# Designing a minibinder against a NUDIX hydrolase

The starting design is a helical minibinder of 88 residues, set against a loop-rich surface of a NUDIX hydrolase from Verrucomicrobiota. All structures and shifts in binding described here come from computation, not measurement.

Target sequence: MSSEDPIRYKANVAAILRNARGRILVCERLGVDGAWQFPQGGIDDGETPEQALVREVWEEIGVSARDFKIIEKRGPYRYLYGNGRIKRGWHGKEQSYFLCDYTGLDAEIHVDTEHPEFQAFRWIAPVDFRLSWLPEMKRAVYRAVLADFFRIKI

Starting binder sequence: MAKEIVREFIESLLEMARNNGLDDIDEVRNFYRDYMKRFKKHSKHGHHKREERIMKRAYGFALRYIDGEFDANELISILEELLEILRQ

Computed backbone of the complex, before any changes:
Amino acid sequence: MSSEDPIRYKANVAAILRNARGRILVCERLGVDGAWQFPQGGIDDGETPEQALVREVWEEIGVSARDFKIIEKRGPYRYLYGNGRIKRGWHGKEQSYFLCDYTGLDAEIHVDTEHPEFQAFRWIAPVDFRLSWLPEMKRAVYRAVLADFFRIKI
Amino acid sequence: MAKEIVREFIESLLEMARNNGLDDIDEVRNFYRDYMKRFKKHSKHGHHKREERIMKRAYGFALRYIDGEFDANELISILEELLEILRQ
Repeated sequence: MSSEDPIRYKANVAAILRNARGRILVCERLGVDGAWQFPQGGIDDGETPEQALVREVWEEIGVSARDFKIIEKRGPYRYLYGNGRIKRGWHGKEQSYFLCDYTGLDAEIHVDTEHPEFQAFRWIAPVDFRLSWLPEMKRAVYRAVLADFFRIKI
Repeated sequence: MAKEIVREFIESLLEMARNNGLDDIDEVRNFYRDYMKRFKKHSKHGHHKREERIMKRAYGFALRYIDGEFDANELISILEELLEILRQ
């Protein structure tokens, strides 16, 4: 692959759900104990980022659009796949992060969905987020996201 | 049987990985859904939790591969290990 090929980032959205106590929702990836992250997913052809967010939150954690409100959108945040990997012509991801206030019941959140991507969820204080939960390729993005949304330096 | 369904699932993922056929997340998600439905029909209440966990692990690693976390050879090695664990 020539070094002159354009870098291509696949468009993606991520949800930071915040409850009334100021805690944020993190989800443990299916099959990987200790791999906590925010729900996220690709933007399909013809979707706005907001439409993709609503769809991905429903698909991954069963949360209805009626139960959260988008407060703030930041991005894009970009990362390359590790070791120079290219996947389906994409060199990495370009993510828009959405801070959302969750107004539903905790009992209505579930990860046992039709196409599960997570095996558990937790509410944490933002200061308790640990970058070591993530693959190396995602850590710079999450560091920036935590600083931008919560003024947390990690 | 429930164990054989899990073996078929993992062997199919292996075949796809070896042939560069694991690149469509929706196809893999639908594949998992169909196999899990078959698994649930053939598993008696409260039985086969170990096999279910192995199938979920294989699916999770396939999702991580699609997400760009490692290459096909790494996925193949992981799936072969899961088949060995399933046999035990």

The binder's second helix lies along the target loop from Glu114 to Glu117, and its third helix passes target Leu30 and Val32. The end of that helix and the following loop face a basic patch of the target that includes Arg29, Arg85, Lys87, Lys93 and Lys138. Both chains start with an arginine at position 29; every change below is in the binder.

1. Binder Arg29 lies against target His115 and pairs with Glu117, binder Arg33 pairs with target Glu114, and binder Arg64 rests on target Arg29 and Val32. Is predicted binding diminished in the p.Arg29Asp/p.Arg33Phe/p.Arg64Leu variant? Yes, greatly, relative to the starting design. No reliable pose emerges. Giving up the salt bridges and placing an aspartate near target Glu117 are plausible causes, though the changes cannot be separated.

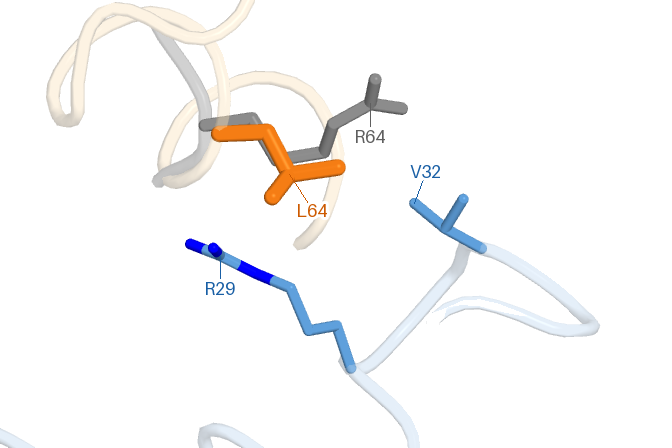
The p.Arg64Leu change beside target Arg29 and Val32, with the old side chain gray, the new one orange and target residues blue. Only one of the repeated predictions is pictured each time, with dashes for its possible hydrogen bonds; some don't hold up in repeat predictions, and the text doesn't count them.

2. Binder Glu69 forms a salt bridge with target Arg29, makes a backbone hydrogen bond with Arg85 and leans on Pro135 and Met137; binder Asp71 only grazes target Arg85. Can p.Glu69Asp/p.Asp71Glu be regarded as beneficial for engaging the target? No, it is predicted to be detrimental. The binder's placement becomes uncertain. Both charges are preserved, so reach may matter: aspartate is one carbon shorter than glutamate and could fall short of target Arg29.

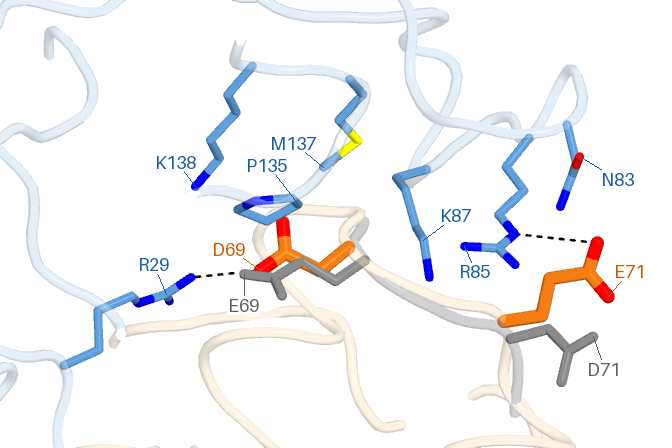
The p.Glu69Asp/p.Asp71Glu changes, with target residues including Arg29, Arg85, Pro135 and Met137.

3. Binder Asp23 has a backbone hydrogen bond with target Arg88, binder Tyr32 sits on target Pro116, and binder Asp67 forms salt bridges with target Arg29, Lys93 and Lys138. Keep or toss p.Asp23Tyr/p.Tyr32Leu/p.Asp67Gln? Toss; modelled binding worsens sharply. There is no dependable structure to inspect, but removing a negative charge from among basic residues is a likely cost.

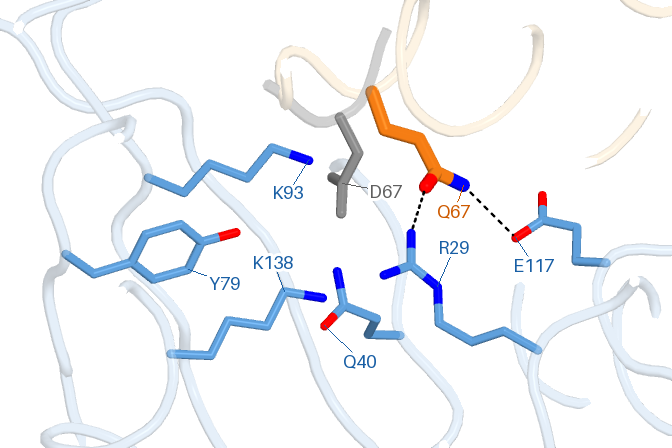
The p.Asp67Gln change, with target residues including Arg29, Lys93 and Lys138.

4. The p.Asp23Ser/p.Asp67Gln variant replaces the same aspartates, one by target Arg88 and one in the basic patch, while retaining binder Tyr32. Should it bind worse than the best design so far, still the starting one? Yes, it is expected to bind far worse. Again the pose is unresolved. The loss therefore does not require removing the tyrosine, and suspicion falls on the shared p.Asp67Gln, although position 23 changes both times too.

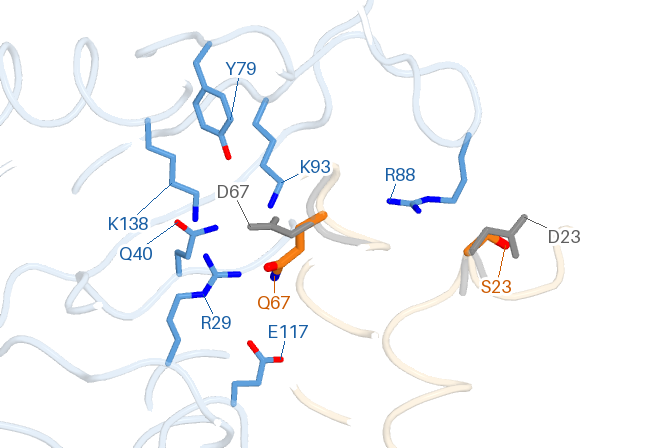
The p.Asp23Ser/p.Asp67Gln variant laid onto the earlier design's pose, near target Arg29, Arg88, Lys93 and Lys138.

5. Binder Arg57 and Gly60 brush target Gly31 and Leu30 respectively, and binder Gly68 makes a backbone hydrogen bond with target Arg85. What is the verdict on p.Arg57Thr/p.Gly60Leu/p.Gly68Trp: tighter, looser or the same? Much looser, by prediction. The model cannot place this variant with confidence. Bulky side chains replace both glycines, so crowding at either site is a reasonable guess.

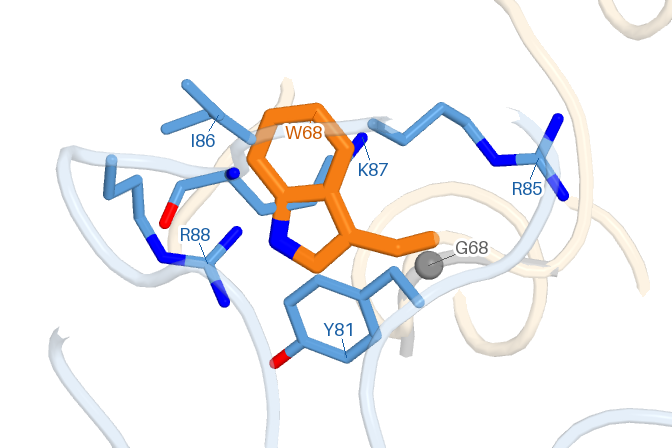
The p.Gly68Trp change laid onto the earlier design's pose, near target Tyr81, Arg85 and Lys87.

6. The p.Arg29Tyr/p.Arg57Lys/p.Gly68Val variant alters the arginine paired with target Glu117, the arginine skimming target Gly31 and the glycine bonded to target Arg85. Is binding diminished? No, it is predicted to be enhanced, and this becomes the best design so far. Binder Tyr29 lies against target His115 and Glu117, hydrogen bonding to the latter, while binder Lys57 stays peripheral. Binder Val68 keeps the backbone bond and nestles against target Tyr81, Arg85 and Lys87, and the backbone bond to Lys87 passes from binder Tyr65 to Ile66. Valine plausibly fills space that glycine leaves empty and tryptophan might overfill, but its contribution is not isolated.

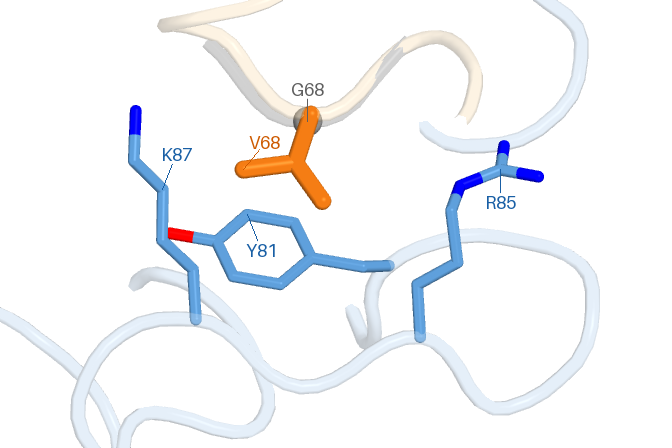
The p.Gly68Val change, with target Tyr81, Arg85 and Lys87.

7. Binder Arg64 touches target Val32 and Arg29, and binder Ile66 has the backbone bond to target Lys87. Can p.Arg64Met/p.Ile66Leu be regarded as beneficial? Yes, computed binding improves, and both changes are carried forward. Binder Met64 still rests on target Val32, and binder Leu66 preserves the backbone bond. The likeliest gain is relief of the repulsion between the old arginine and target Arg29.

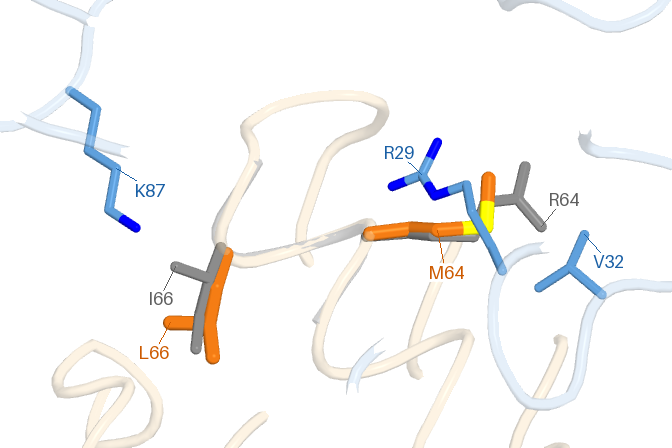
The p.Arg64Met/p.Ile66Leu changes, with target Arg29, Val32 and Lys87.

8. Binder Asp23 has its backbone bond with target Arg88, while binder Tyr32 and Lys56 lean on target Pro116 and Leu30 respectively. Is p.Asp23Ser/p.Tyr32His/p.Lys56Tyr one to keep or toss? Toss; predicted binding is far weaker. Binder Ser23 adds a hydrogen bond to target Arg88 and binder Tyr56 still meets target Leu30, but binder His32 scarcely reaches target Pro116. Aromatic rings stack well on proline, so the smaller, more polar histidine may account for part of the loss.

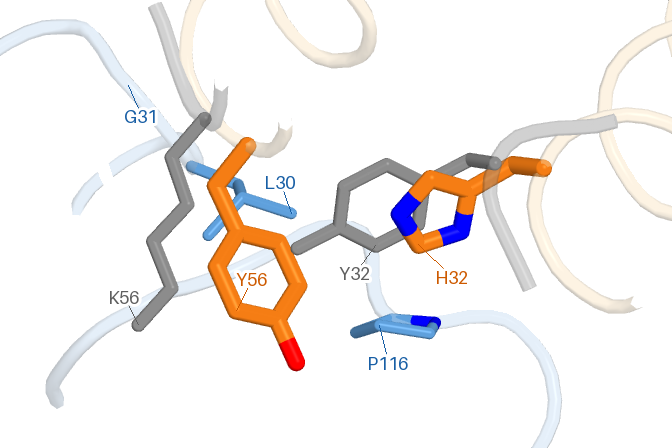
The p.Tyr32His/p.Lys56Tyr changes, with target Leu30, Gly31 and Pro116.

9. Binder Tyr32 covers target Pro116, binder Leu63 lies against target Glu117, and binder Asp67 pairs with target Lys93 and Lys138. Should p.Tyr32Phe/p.Leu63Asn/p.Asp67Met bind worse than the best design so far? Yes, far worse in the prediction. Binder Phe32 merely grazes target Leu30, binder Asn63 hydrogen bonds to target Arg29, and binder Met67 makes only glancing contacts. Binder Tyr29 also leaves target Glu117 for Glu114 and Pro116. The lost salt bridges and the rearrangement along this loop probably both contribute.

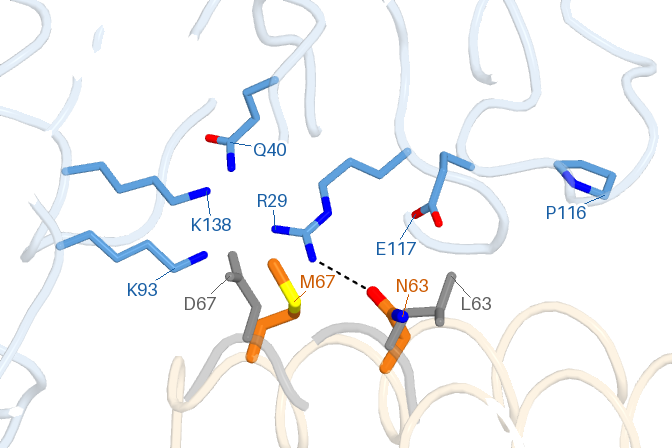
The p.Leu63Asn/p.Asp67Met changes, with target residues including Arg29, Lys93, Glu117 and Lys138.

10. Binder Asp23 meets target Arg88, binder Leu63 meets target Glu117, and binder Phe70 lightly touches target Arg85. Does p.Asp23Asn/p.Leu63Lys/p.Phe70Pro give tighter, looser or the same binding? Much looser, as modelled. No trustworthy pose shows whether the lysine pairs with target Glu117. The site may prefer leucine's nonpolar shape, or proline may distort the binder loop that carries Val68 and Glu69.

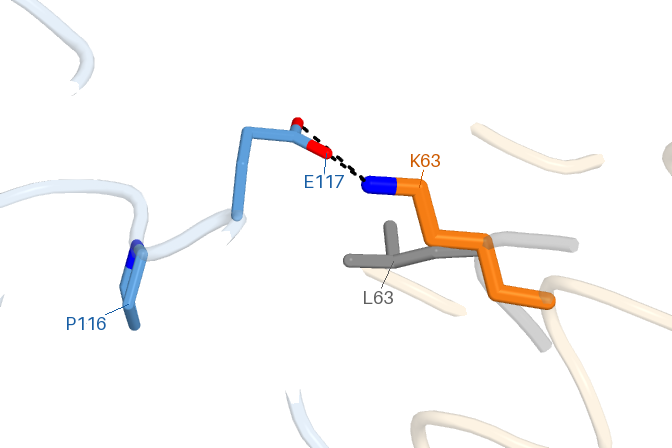
The p.Leu63Lys change, with target Pro116 and Glu117.

11. Binder Tyr29 contacts target His115 and hydrogen bonds to Glu117, and binder Lys57 now rests on target Gly31. Is binding diminished in the p.Tyr29Lys/p.Lys57Met variant? No, it is predicted to be about the same, and the changes are not adopted. Binder Lys29 touches the same residues and forms a salt bridge with target Glu117, while binder Met57 only skims target Gly31. One favorable interaction appears to substitute for another.

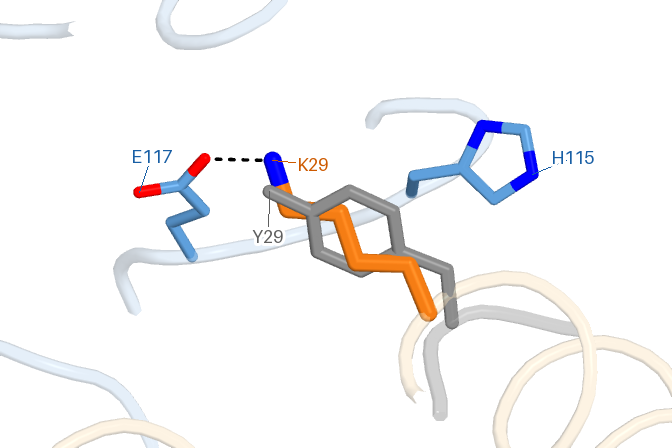
The p.Tyr29Lys change, with target His115 and Glu117.

12. The p.Tyr29Phe/p.Leu66Ile/p.Asp71Gly variant removes the hydroxyl bonded to target Glu117, swaps the leucine with a backbone bond to target Lys87 and drops a side chain grazing target Arg85. Can it be regarded as beneficial? No, it is inconsequential for computed binding, so the best design so far stands. Binder Phe29 still lies on target His115 and Glu117, and binder Ile66 keeps the backbone bond. This suggests that the hydrogen bond from position 29 is dispensable when the packing remains.

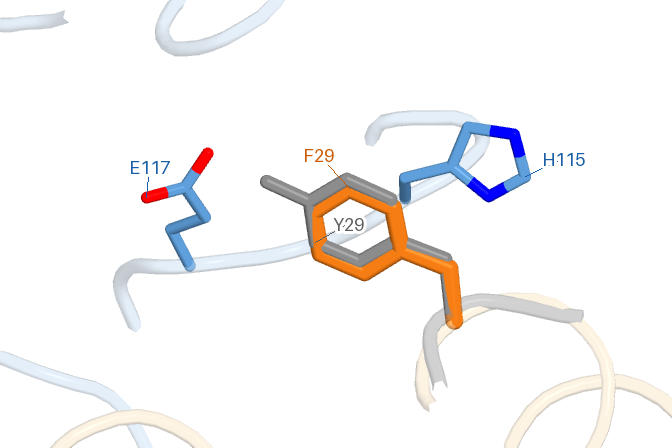
The p.Tyr29Phe change, with target His115 and Glu117.

13. Binder Lys56 rests on target Leu30, binder Leu63 rests on target Glu117, and binder Phe70 just reaches target Arg85. Keep or toss p.Lys56Leu/p.Leu63Asn/p.Phe70Tyr? Toss; expected binding falls steeply. Binder Leu56 contacts target Leu30 and Gly31, and binder Tyr70 gains a backbone bond with target Arg85. As in variant 9, however, binder Asn63 turns to target Arg29 and binder Tyr29 loses target Glu117; binder Tyr32 also comes off target Pro116. The repetition suggests that Leu63 helps seat the binder against this loop.

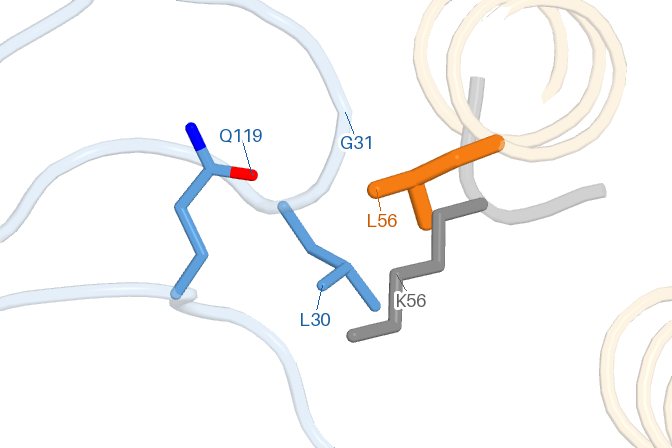
The p.Lys56Leu change, with target Leu30, Gly31 and Gln119.

14. Binder Tyr59 spans target Leu30 and Pro116 and hydrogen bonds to the proline's backbone; binder Lys57 and Phe70 lie by target Gly31 and Arg85 respectively. Should p.Lys57Arg/p.Tyr59Arg/p.Phe70Leu bind worse than the best design so far? Yes, it is predicted to bind far worse. Binder Arg57 and Leu70 make only faint contacts. Binder Arg59 retains the hydrogen bond and the contact with target Leu30, but neither it nor binder Tyr32 sits against target Pro116. Lost aromatic packing is a likely cause, though binder Glu69 also loses its backbone bond with target Arg85.

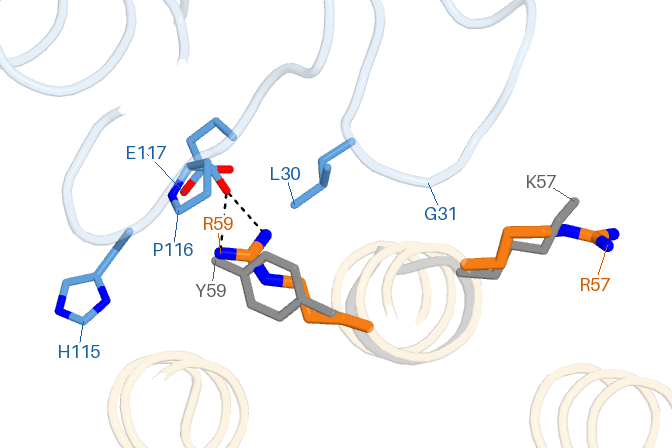
The p.Lys57Arg/p.Tyr59Arg changes, with target residues including Leu30, Gly31 and Pro116.

15. Binder Met64 leans on target Val32, binder Phe70 brushes target Arg85, and binder Leu82, in the fourth helix, has no consistent target contact. What is the verdict on p.Met64Val/p.Phe70Ile/p.Leu82Ala: tighter, looser or the same? Tighter, by prediction, and all three changes are kept. Binder Val64 and Ile70 touch the target only lightly, and Ala82 still has no consistent contact. Binder Phe61 now settles on target Val32, perhaps because valine leaves it room, but the contacts do not clearly explain the gain.

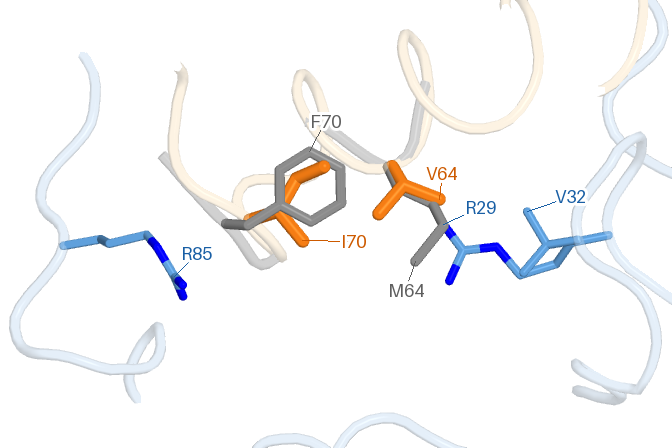
The p.Met64Val/p.Phe70Ile changes, with target Arg29, Val32 and Arg85.

16. Binder Asp23 now forms a salt bridge with target Arg88, binder Arg33 pairs with target Glu114, and binder Gly60 skims target Leu30 and Val32. Is binding diminished in the p.Asp23Gln/p.Arg33His/p.Gly60Trp variant? Yes, modelled binding is greatly diminished, and the variant is set aside. No convincing pose is found. Both salt bridges are presumably lost, and tryptophan may not fit where the helix passes the target.

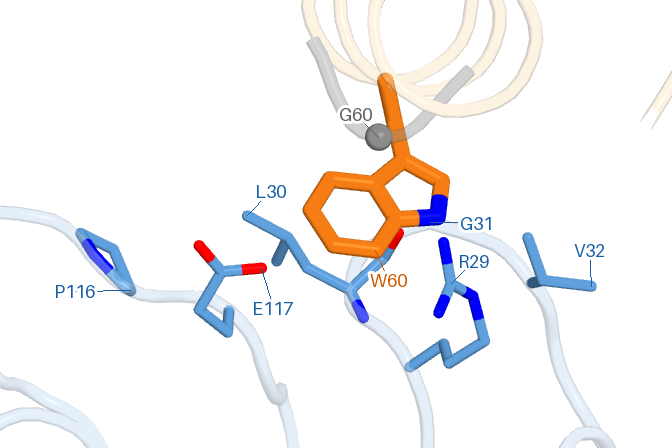
The p.Gly60Trp change, with target residues including Leu30, Val32 and Pro116.

The best design overall is variant 15, which is predicted to bind far better than the start and has a confidently modelled interface. It carries p.Arg29Tyr/p.Arg57Lys/p.Arg64Val/p.Ile66Leu/p.Gly68Val/p.Phe70Ile/p.Leu82Ala.

Final binder sequence: MAKEIVREFIESLLEMARNNGLDDIDEVYNFYRDYMKRFKKHSKHGHHKREERIMKKAYGFALVYLDVEIDANELISILEEALEILRQ

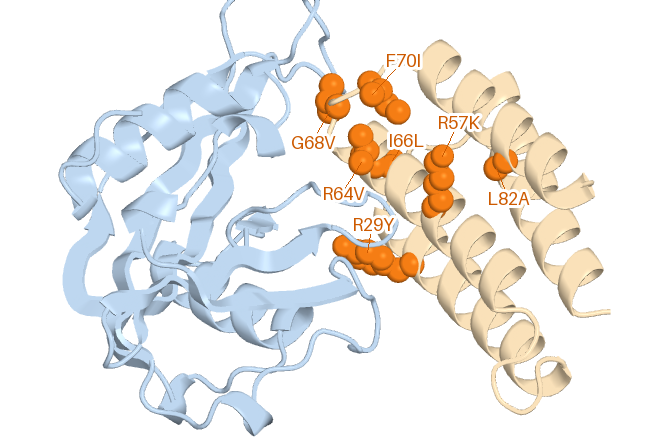
The whole final complex, with the target pale blue, the binder pale orange and side chains that differ from the start as orange spheres.

Every variant combines changes, so the preferences of single positions are inferences. At the target's basic patch, the predictions favor acidic binder residues: Asp67 for target Lys93 and Lys138, the longer Glu69 for target Arg29 and Lys138, and Asp23 for target Arg88. They also favor a compact nonpolar residue such as valine at binder position 68, against target Tyr81, Arg85 and Lys87, and an uncharged one at binder position 64, beside target Arg29.

Along the target loop from Glu114 to Glu117, the predictions favor binder Tyr32 and Tyr59 around target Pro116, binder Leu63 against target Glu117, and binder Arg33 opposite target Glu114. Binder position 29 is more tolerant, accepting tyrosine, phenylalanine or lysine, each large enough to lie on target His115 and Glu117. The predictions weigh against neutralizing binder Asp67, shortening Glu69, replacing Tyr32 or Tyr59, or placing an acid at position 29, a polar residue at 63 or bulk at 60. A new hydrogen bond does not appear to make up for lost packing on this loop.